Client: I have two sequences, and residues are numbered straight along each chain. The target is a response regulator from Lysobacter, possibly a single domain of it: MRLLIVEDELPLAEVMAAGLEASGYHVWHTDNVSHAIALADEHRFDCAVLDVELGQQSGCEVADHLVAIKLPFFFATGAGDGAIPARLAAYSVLAKPFTLAKLVSFIERIATPQ
The binder is a nanobody, which serves as the first reference: QVQLQESGGGLVQAGGSLRLSCAASGTTFIFILMGWYRQAPGKEREFVATISLVGRTNYADSVKGRFTISRDNAKNTVYLQMNSLKPEDTAVYYCAVATSEASVGSGGYFYWGQGTQVTVSS

A model of the two together, with the target as the first chain:
Amino acid sequence: MRLLIVEDELPLAEVMAAGLEASGYHVWHTDNVSHAIALADEHRFDCAVLDVELGQQSGCEVADHLVAIKLPFFFATGAGDGAIPARLAAYSVLAKPFTLAKLVSFIERIATPQ
Amino acid sequence: QVQLQESGGGLVQAGGSLRLSCAASGTTFIFILMGWYRQAPGKEREFVATISLVGRTNYADSVKGRFTISRDNAKNTVYLQMNSLKPEDTAVYYCAVATSEASVGSGGYFYWGQGTQVTVSS
């Protein structure tokens, strides 16, 4: 299973990627909207995990693109993150902090093998 | 409880080499990520290098090409080979590890060693 992680906090992204790799997933990571969109167009992912705040950018811009290309995703959001707009309110949210086991359970529920 | 045993620090002349080791134990959980951070006097702790269970490595730009991180998964030990050392590398080096039970988020997901001093004289 191929996963895209969009997270601008590098130590956090490294722990997520390491945990998912140890669970047998193939993981790609980026910290910005334009690279996330490029990766999603260039590779076939089974699921994406999106932080809502990406420095000065919003993970909701990535989400809009993933909706258009029908790539399954969910948000990972923490305290102080901006609100998810109503157009994206139907998509799942995993609240920080979370365990790696909880992260895997969200991925397994949301990813749909094609 | 996770226990970290660091070794290999010391005093070395500029251009010299040191090898740091950190052995992790005290849990049945998997050490999914191991690495090194450092802190010079009056500075914040900064990233040096990490290595995942599957061998994926990351390095700070300031150490690329000079430092090599490796791990022995059978011994749960991470190593940092430091070559071409500069006075700017002088710091306390901290072993950092994350387990498969890490809490991912805005809190502490690393266990930290007590630190080992590396001093590079000119």
Where do they meet?

Consultant: On a target helix carrying L10, P11, L12, E14, V15, A18, G19 and E21, plus the nearby P97, F98, T99 and L100. The patch is greasy, with small residues in the middle and acidic ones around it. The binder's CDR1 sets I32 on A18 and G19, and L33 on E14, V15 and A18. In CDR2, T50 hydrogen-bonds to E14 and R56 forms a salt bridge with E21. In CDR3, V104 packs against L12, M16, F98 and L100, while Y109 and F110 cover V15. The structures and the binding outcomes are all computer predictions; nothing here has been measured.

Client: Trial 1 joins I32→T in CDR1 with S103→G in CDR3. What do they do?

Consultant: I32 rests on the target's A18 and G19, and S103 makes only light contact with P97 and F98. The pair is predicted to bind much more weakly, so the reference stays. The model no longer finds a trustworthy placement. Threonine is more polar than isoleucine and probably suits the greasy surface less, but the trial cannot separate the two mutations.

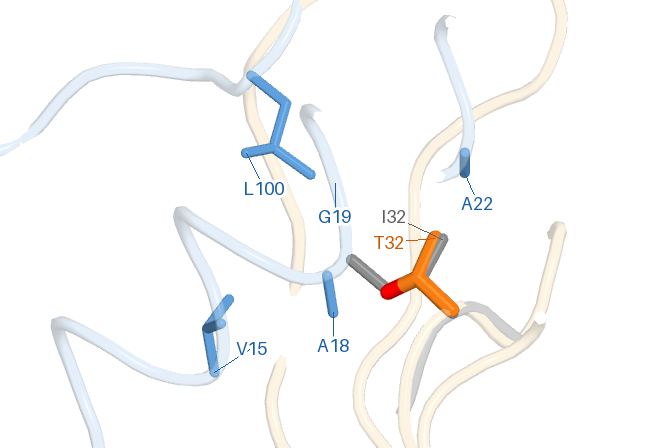
Close-up of I32→T laid onto the earlier design's pose, near target residues V15, A18, G19, A22 and L100; old side chain gray, new one orange, target blue. These views use one predicted model apiece and draw its polar contacts as dashes; the discussion ignores those that don't recur across predictions.

Client: Trial 2 is S100→L, in CDR3.

Consultant: S100 only grazes the target's L100. The mutation is predicted to be strongly deleterious, and the reference is kept. No reliable pose comes back, so there are no new contacts to read. Leucine is much bulkier than serine, and a lack of room is a plausible cause.

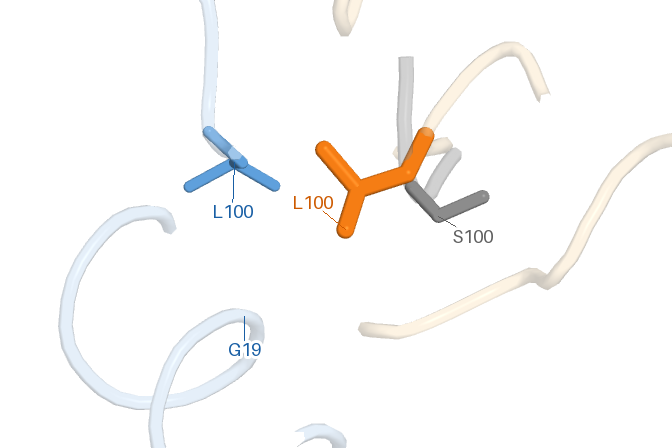
Close-up of S100→L laid onto the earlier design's pose, with target residues G19 and L100.

Client: Trial 3 puts a charge in CDR1: F29→E.

Consultant: F29 has no lasting contact with the target. The mutation is predicted to be neutral, and the reference does not change. E29 does not touch the target either, which fits the flat result.

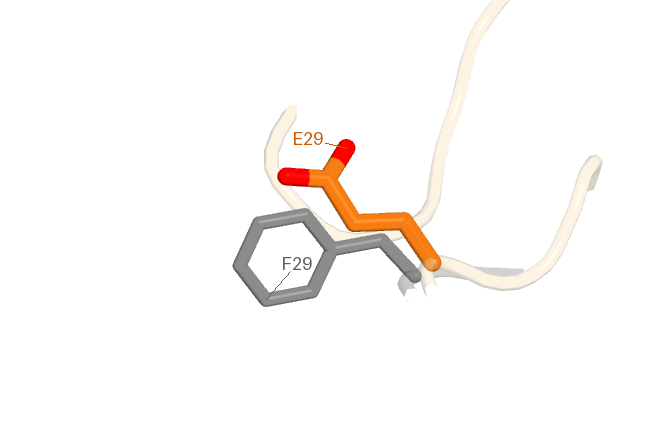
Close-up of F29→E, with no target residue close enough to be drawn.

Client: Trial 4 trims an aromatic near the end of CDR3, F110→V.

Consultant: F110 lies against the target's V15. The change is predicted to diminish binding, so F110 stays in the reference. V110 holds no steady contact, probably because valine is too small to replace the ring. R56 picks up a side-chain hydrogen bond to the backbone of the target's V27, which evidently does not make up the difference.

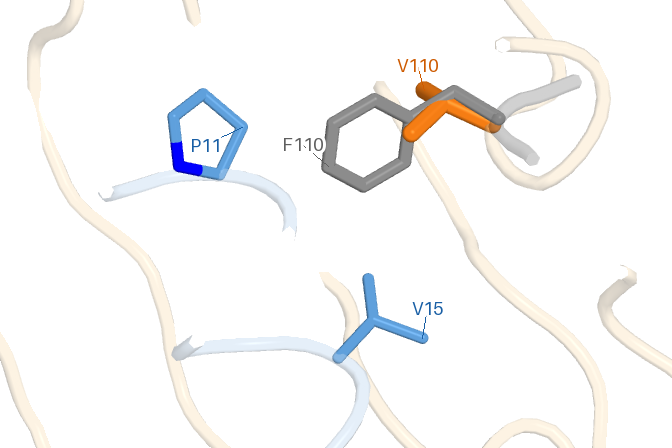
Close-up of F110→V, with target residues P11 and V15.

Client: Trial 5 is L33→H, in CDR1.

Consultant: L33 packs on the target's E14, V15 and A18. With histidine there, the design is predicted to bind far more weakly, and the reference stands. The predicted complex loses its definition. Histidine is more polar than leucine, likely a poor match for V15 and A18.

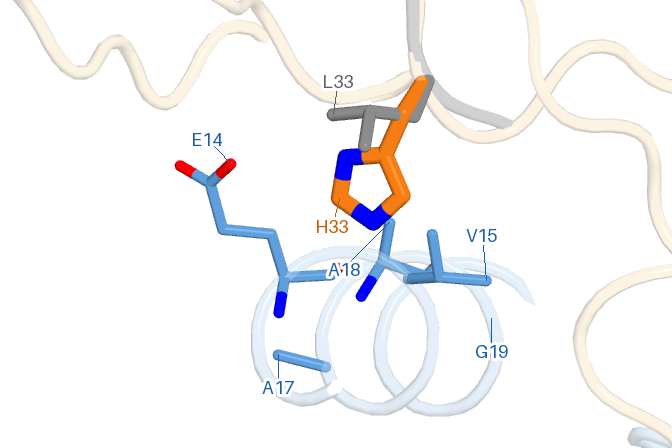
Close-up of L33→H laid onto the earlier design's pose, with target residues E14, V15, A17, A18 and G19.

Client: Trial 6 changes two CDR3 neighbors, V104→S + G105→S.

Consultant: V104 fills the greasy area formed by L12, M16, F98 and L100, and its backbone pairs with that of F98. G105 lightly touches L12, K96 and P97. Together the mutations are predicted to be severely deleterious, and neither is adopted. The model cannot place the binder with confidence. Losing valine's greasy side chain is a likely factor, though G105→S may contribute.

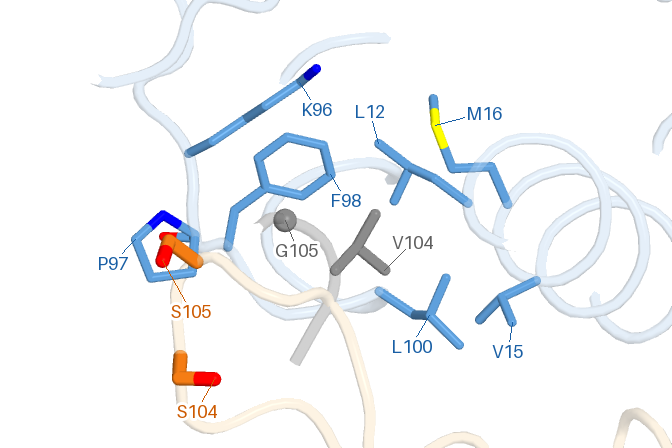
Close-up of V104→S + G105→S laid onto the earlier design's pose, with target residues L12, V15, M16, K96, P97, F98 and L100.

Client: Trial 7 returns to CDR1 with I32→L.

Consultant: In the reference, I32 covers both A18 and G19. Leucine is predicted to bind more weakly, so isoleucine remains. L32 still packs on G19 but no longer on A18. The two side chains are equally greasy but branch differently, so shape probably matters here.

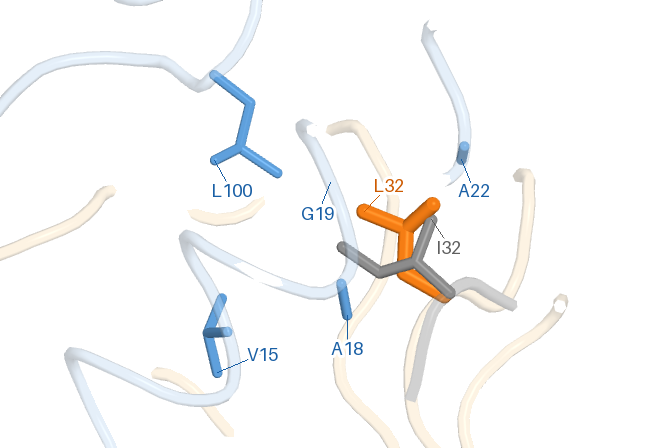
Close-up of I32→L, with target residues V15, A18, G19, A22 and L100.

Client: Trial 8 swaps two CDR2 residues for greasy ones: T50→I + R56→F.

Consultant: T50 hydrogen-bonds to the target's E14, and R56 both packs on E21 and forms a salt bridge with it. The pair is predicted to diminish binding, and the reference is unchanged. I50 and F56 still pack on the same glutamates, but the hydrogen bond and the salt bridge are gone. That loss of polar and charged partners probably explains the drop, though the share of each mutation is unknown.

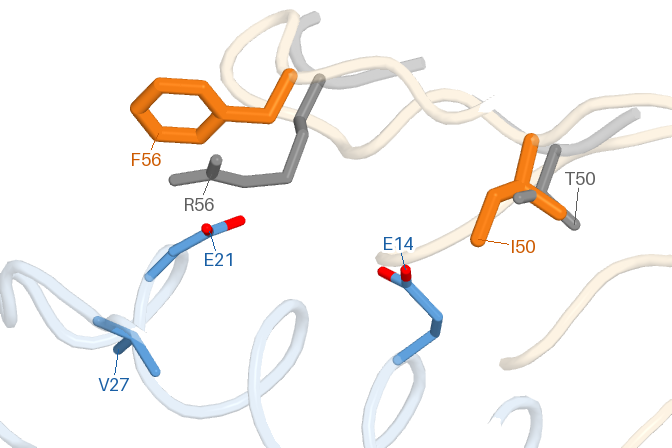
Close-up of T50→I + R56→F, with target residues E14, E21 and V27.

Client: Trial 9 is R56→I in CDR2 with S100→T in CDR3.

Consultant: R56 has its salt bridge to E21, and S100 brushes L100. This combination is predicted to bind much more weakly, so both original residues stay. No dependable pose emerges. Isoleucine cannot pair with the acidic E21, which probably hurts, but the effect of S100→T is not isolated.

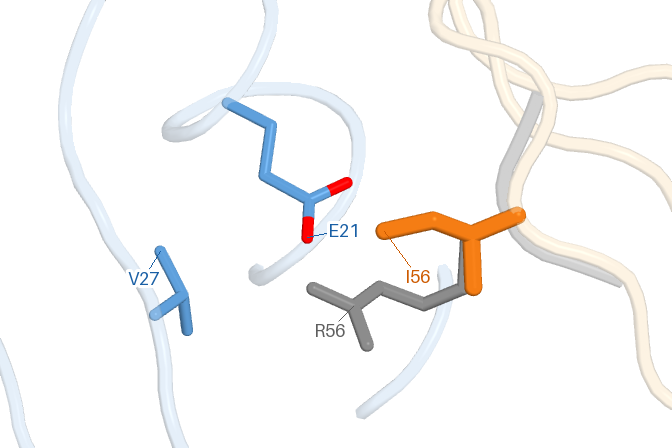
Close-up of R56→I laid onto the earlier design's pose, with target residues E21 and V27.

Client: Trial 10 is a subtle one, L33→I.

Consultant: L33 sits on E14, V15 and A18. Even this change is predicted to be highly deleterious, and the reference keeps leucine. The modelled interface is again uncertain. Isoleucine is just as greasy and about the same size, so the difference in branching is the likeliest culprit.

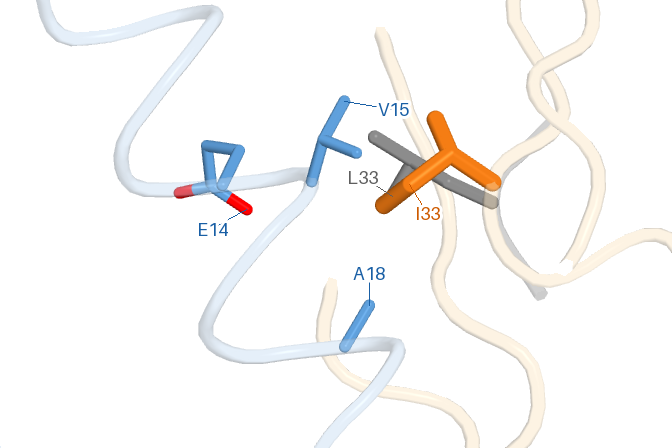
Close-up of L33→I, with target residues E14, V15 and A18.

Client: Trial 11 is Y109→D, late in CDR3.

Consultant: Y109 packs on the target's P11 and V15. The mutation is predicted to boost binding, and Y109→D enters the reference. D109 itself makes only light contact with L12 and V15, while neighboring F110 now reaches P11 as well. Perhaps the smaller aspartate leaves F110 more room, but the contacts only partly account for the gain.

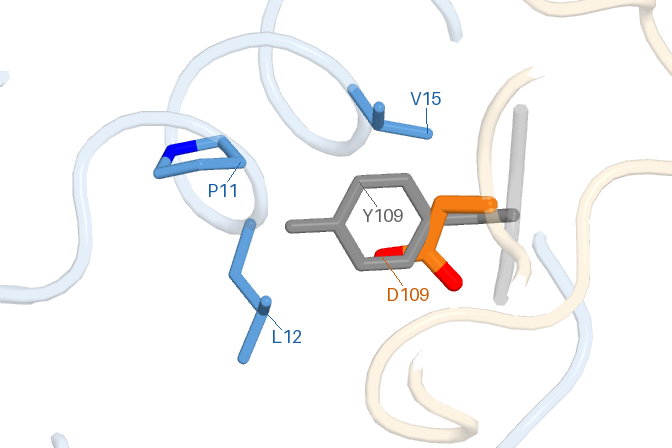
Close-up of Y109→D, with target residues P11, L12 and V15.

Client: Trial 12 adds one methyl group in CDR2: S52→T.

Consultant: S52 hydrogen-bonds to the target's E21 in the current reference. Threonine is predicted to be neutral, so serine is retained. T52 keeps that bond and also packs on A18, but N58 loses its hydrogen bond to E14 and V104 its contact with L12. Those gains and losses may simply offset each other.

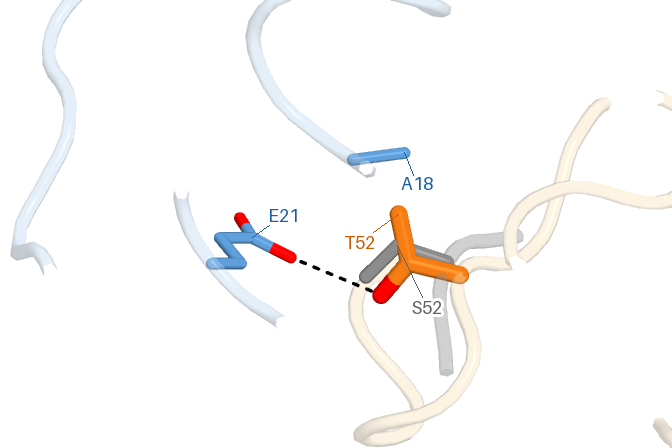
Close-up of S52→T, with target residues A18 and E21.

Client: Trial 13 tests V104→S alone.

Consultant: V104 still occupies the greasy area between L12, M16, F98 and L100. On its own the mutation is predicted to weaken binding greatly, and valine stays. The pose is unreliable once more. Small, polar serine probably cannot fill that space, and this loss alone could account for much of the result in trial 6.

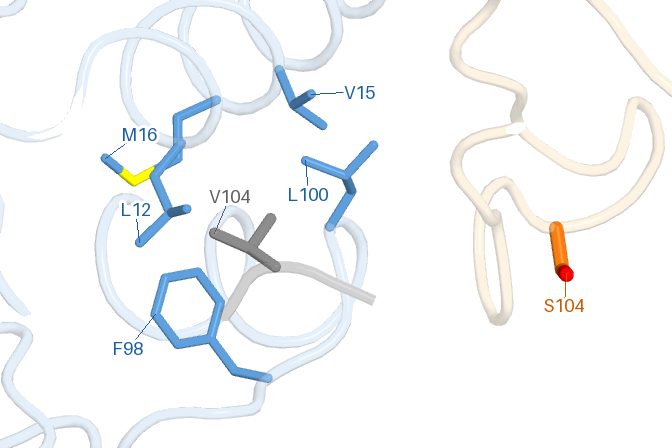
Close-up of V104→S laid onto the earlier design's pose, with target residues L12, V15, M16, F98 and L100.

Client: Trial 14 brings back F29→E, now with S103→I.

Consultant: F29 is clear of the target, and S103 lightly touches P97 and F98. The pair is predicted to be beneficial, and both mutations join the reference. E29 still touches nothing, while I103 packs on P97, though V104 lets go of L100. The greasy contact at 103 is the likelier source, since F29→E is neutral alone in trial 3, but S103→I is never tested by itself.

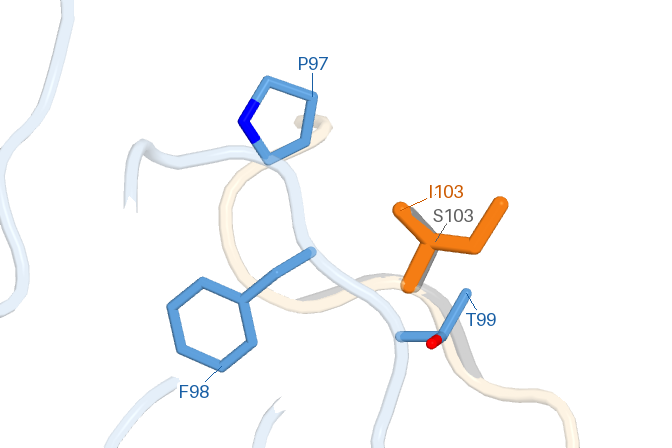
Close-up of S103→I, with target residues P97, F98 and T99.

Client: Trial 15 is L33→T + N58→Y, spanning CDR1 and CDR2.

Consultant: L33 packs on E14, V15 and A18; N58 makes slight contact with L10 and E14. The design is predicted to bind far more weakly, so the reference is untouched. The binder's placement becomes doubtful. Threonine is smaller and more polar than leucine, a probable cause, but N58→Y cannot be ruled out.

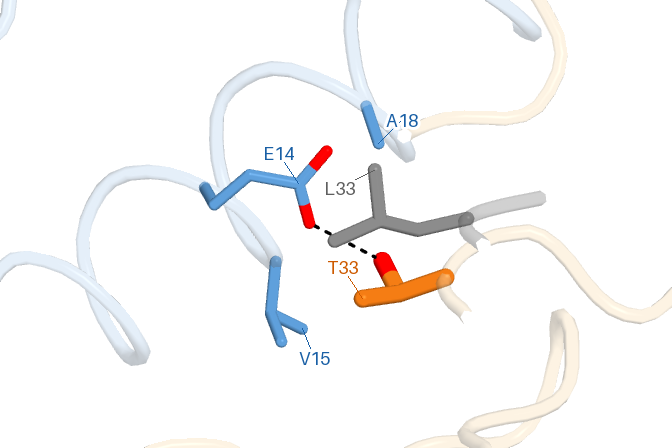
Close-up of L33→T, with target residues E14, V15 and A18.

Client: Trial 16 asks whether leucine suits position 103: I103→L.

Consultant: I103 packs on P97. The swap is predicted to make essentially no difference, and isoleucine is kept. L103 spreads over P97, F98 and T99, and V104 regains L100, yet the prediction does not improve. The contacts do not say why.

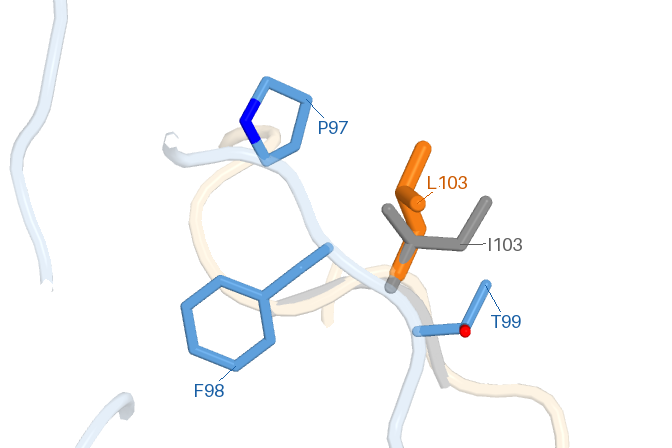
Close-up of I103→L, with target residues P97, F98 and T99.

Client: Trial 17 is G105→K, in CDR3.

Consultant: G105 lightly touches L12 and P97. Lysine is predicted to bind more tightly, and it becomes part of the reference. K105 touches the same two residues just as lightly. The new contacts lie elsewhere: I32 on A22, I103 on T99 and V104 on L100. The benefit may therefore be indirect, through a better-settled interface.

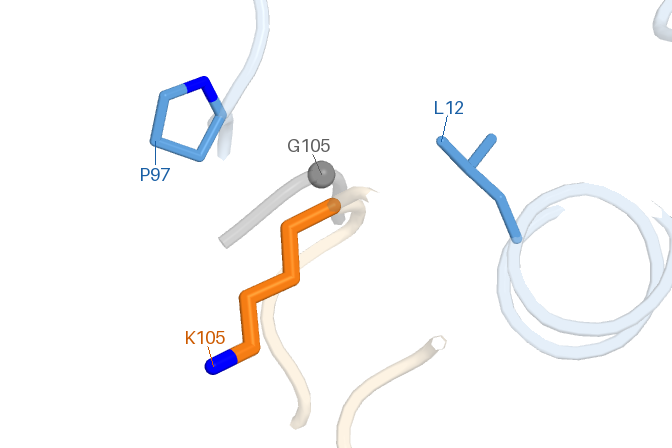
Close-up of G105→K, with target residues L12 and P97.

Client: Trial 18 retries S100→L in this newer reference.

Consultant: S100 still only grazes L100. The mutation is predicted to be deleterious, and serine stays. This time the pose holds, but L100 of the binder merely skims G19, A22 and L100 of the target. The added bulk seems to buy no firm packing.

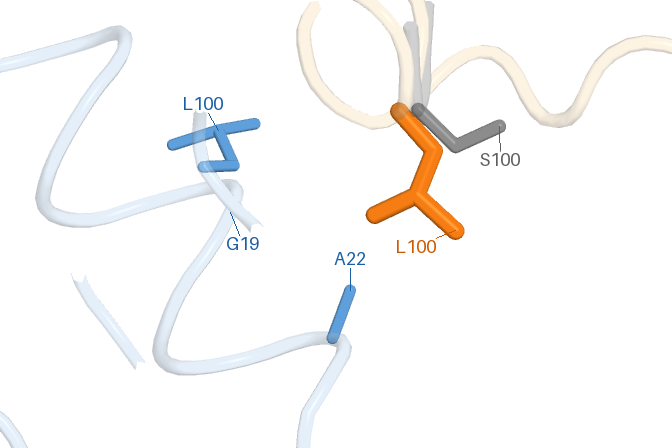
Close-up of S100→L, with target residues G19, A22 and L100.

Client: Which design ends up best?

Consultant: The reference set in trial 17, which carries F29→E + S103→I + G105→K + Y109→D. It is predicted to bind far more tightly than the starting design, with a confident modelled interface: QVQLQESGGGLVQAGGSLRLSCAASGTTEIFILMGWYRQAPGKEREFVATISLVGRTNYADSVKGRFTISRDNAKNTVYLQMNSLKPEDTAVYYCAVATSEAIVKSGGDFYWGQGTQVTVSS

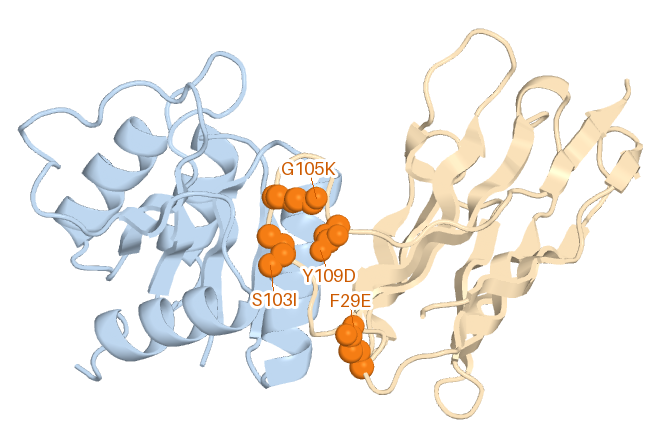
The whole final complex, target pale blue and binder pale orange, with the side chains that differ from the start as orange spheres.

Client: What does this target want from a binder?

Consultant: The predictions favor a greasy core with polar and charged contacts around it. Position 33 wants leucine: histidine and isoleucine each fail badly, as does threonine alongside N58→Y. Position 32 favors isoleucine over leucine against the small A18, and V104 should stay greasy to fill the space by L12, M16, F98 and L100. F110 should keep its ring, which covers P11 and V15 in the final design.

In CDR2, the target's E14 and E21 call for partners that can hydrogen-bond or carry positive charge. T50 and R56 do this, though they are only replaced in combinations. At position 52, serine and threonine serve equally well.

Around the edges, isoleucine or leucine at 103 suits P97, lysine is favored over glycine at 105, and aspartate over tyrosine at 109, the last two for reasons the contacts only partly show. Position 29 is free to vary. What to avoid is bulk at position 100, polar replacements in the greasy core, and giving up the charge at R56.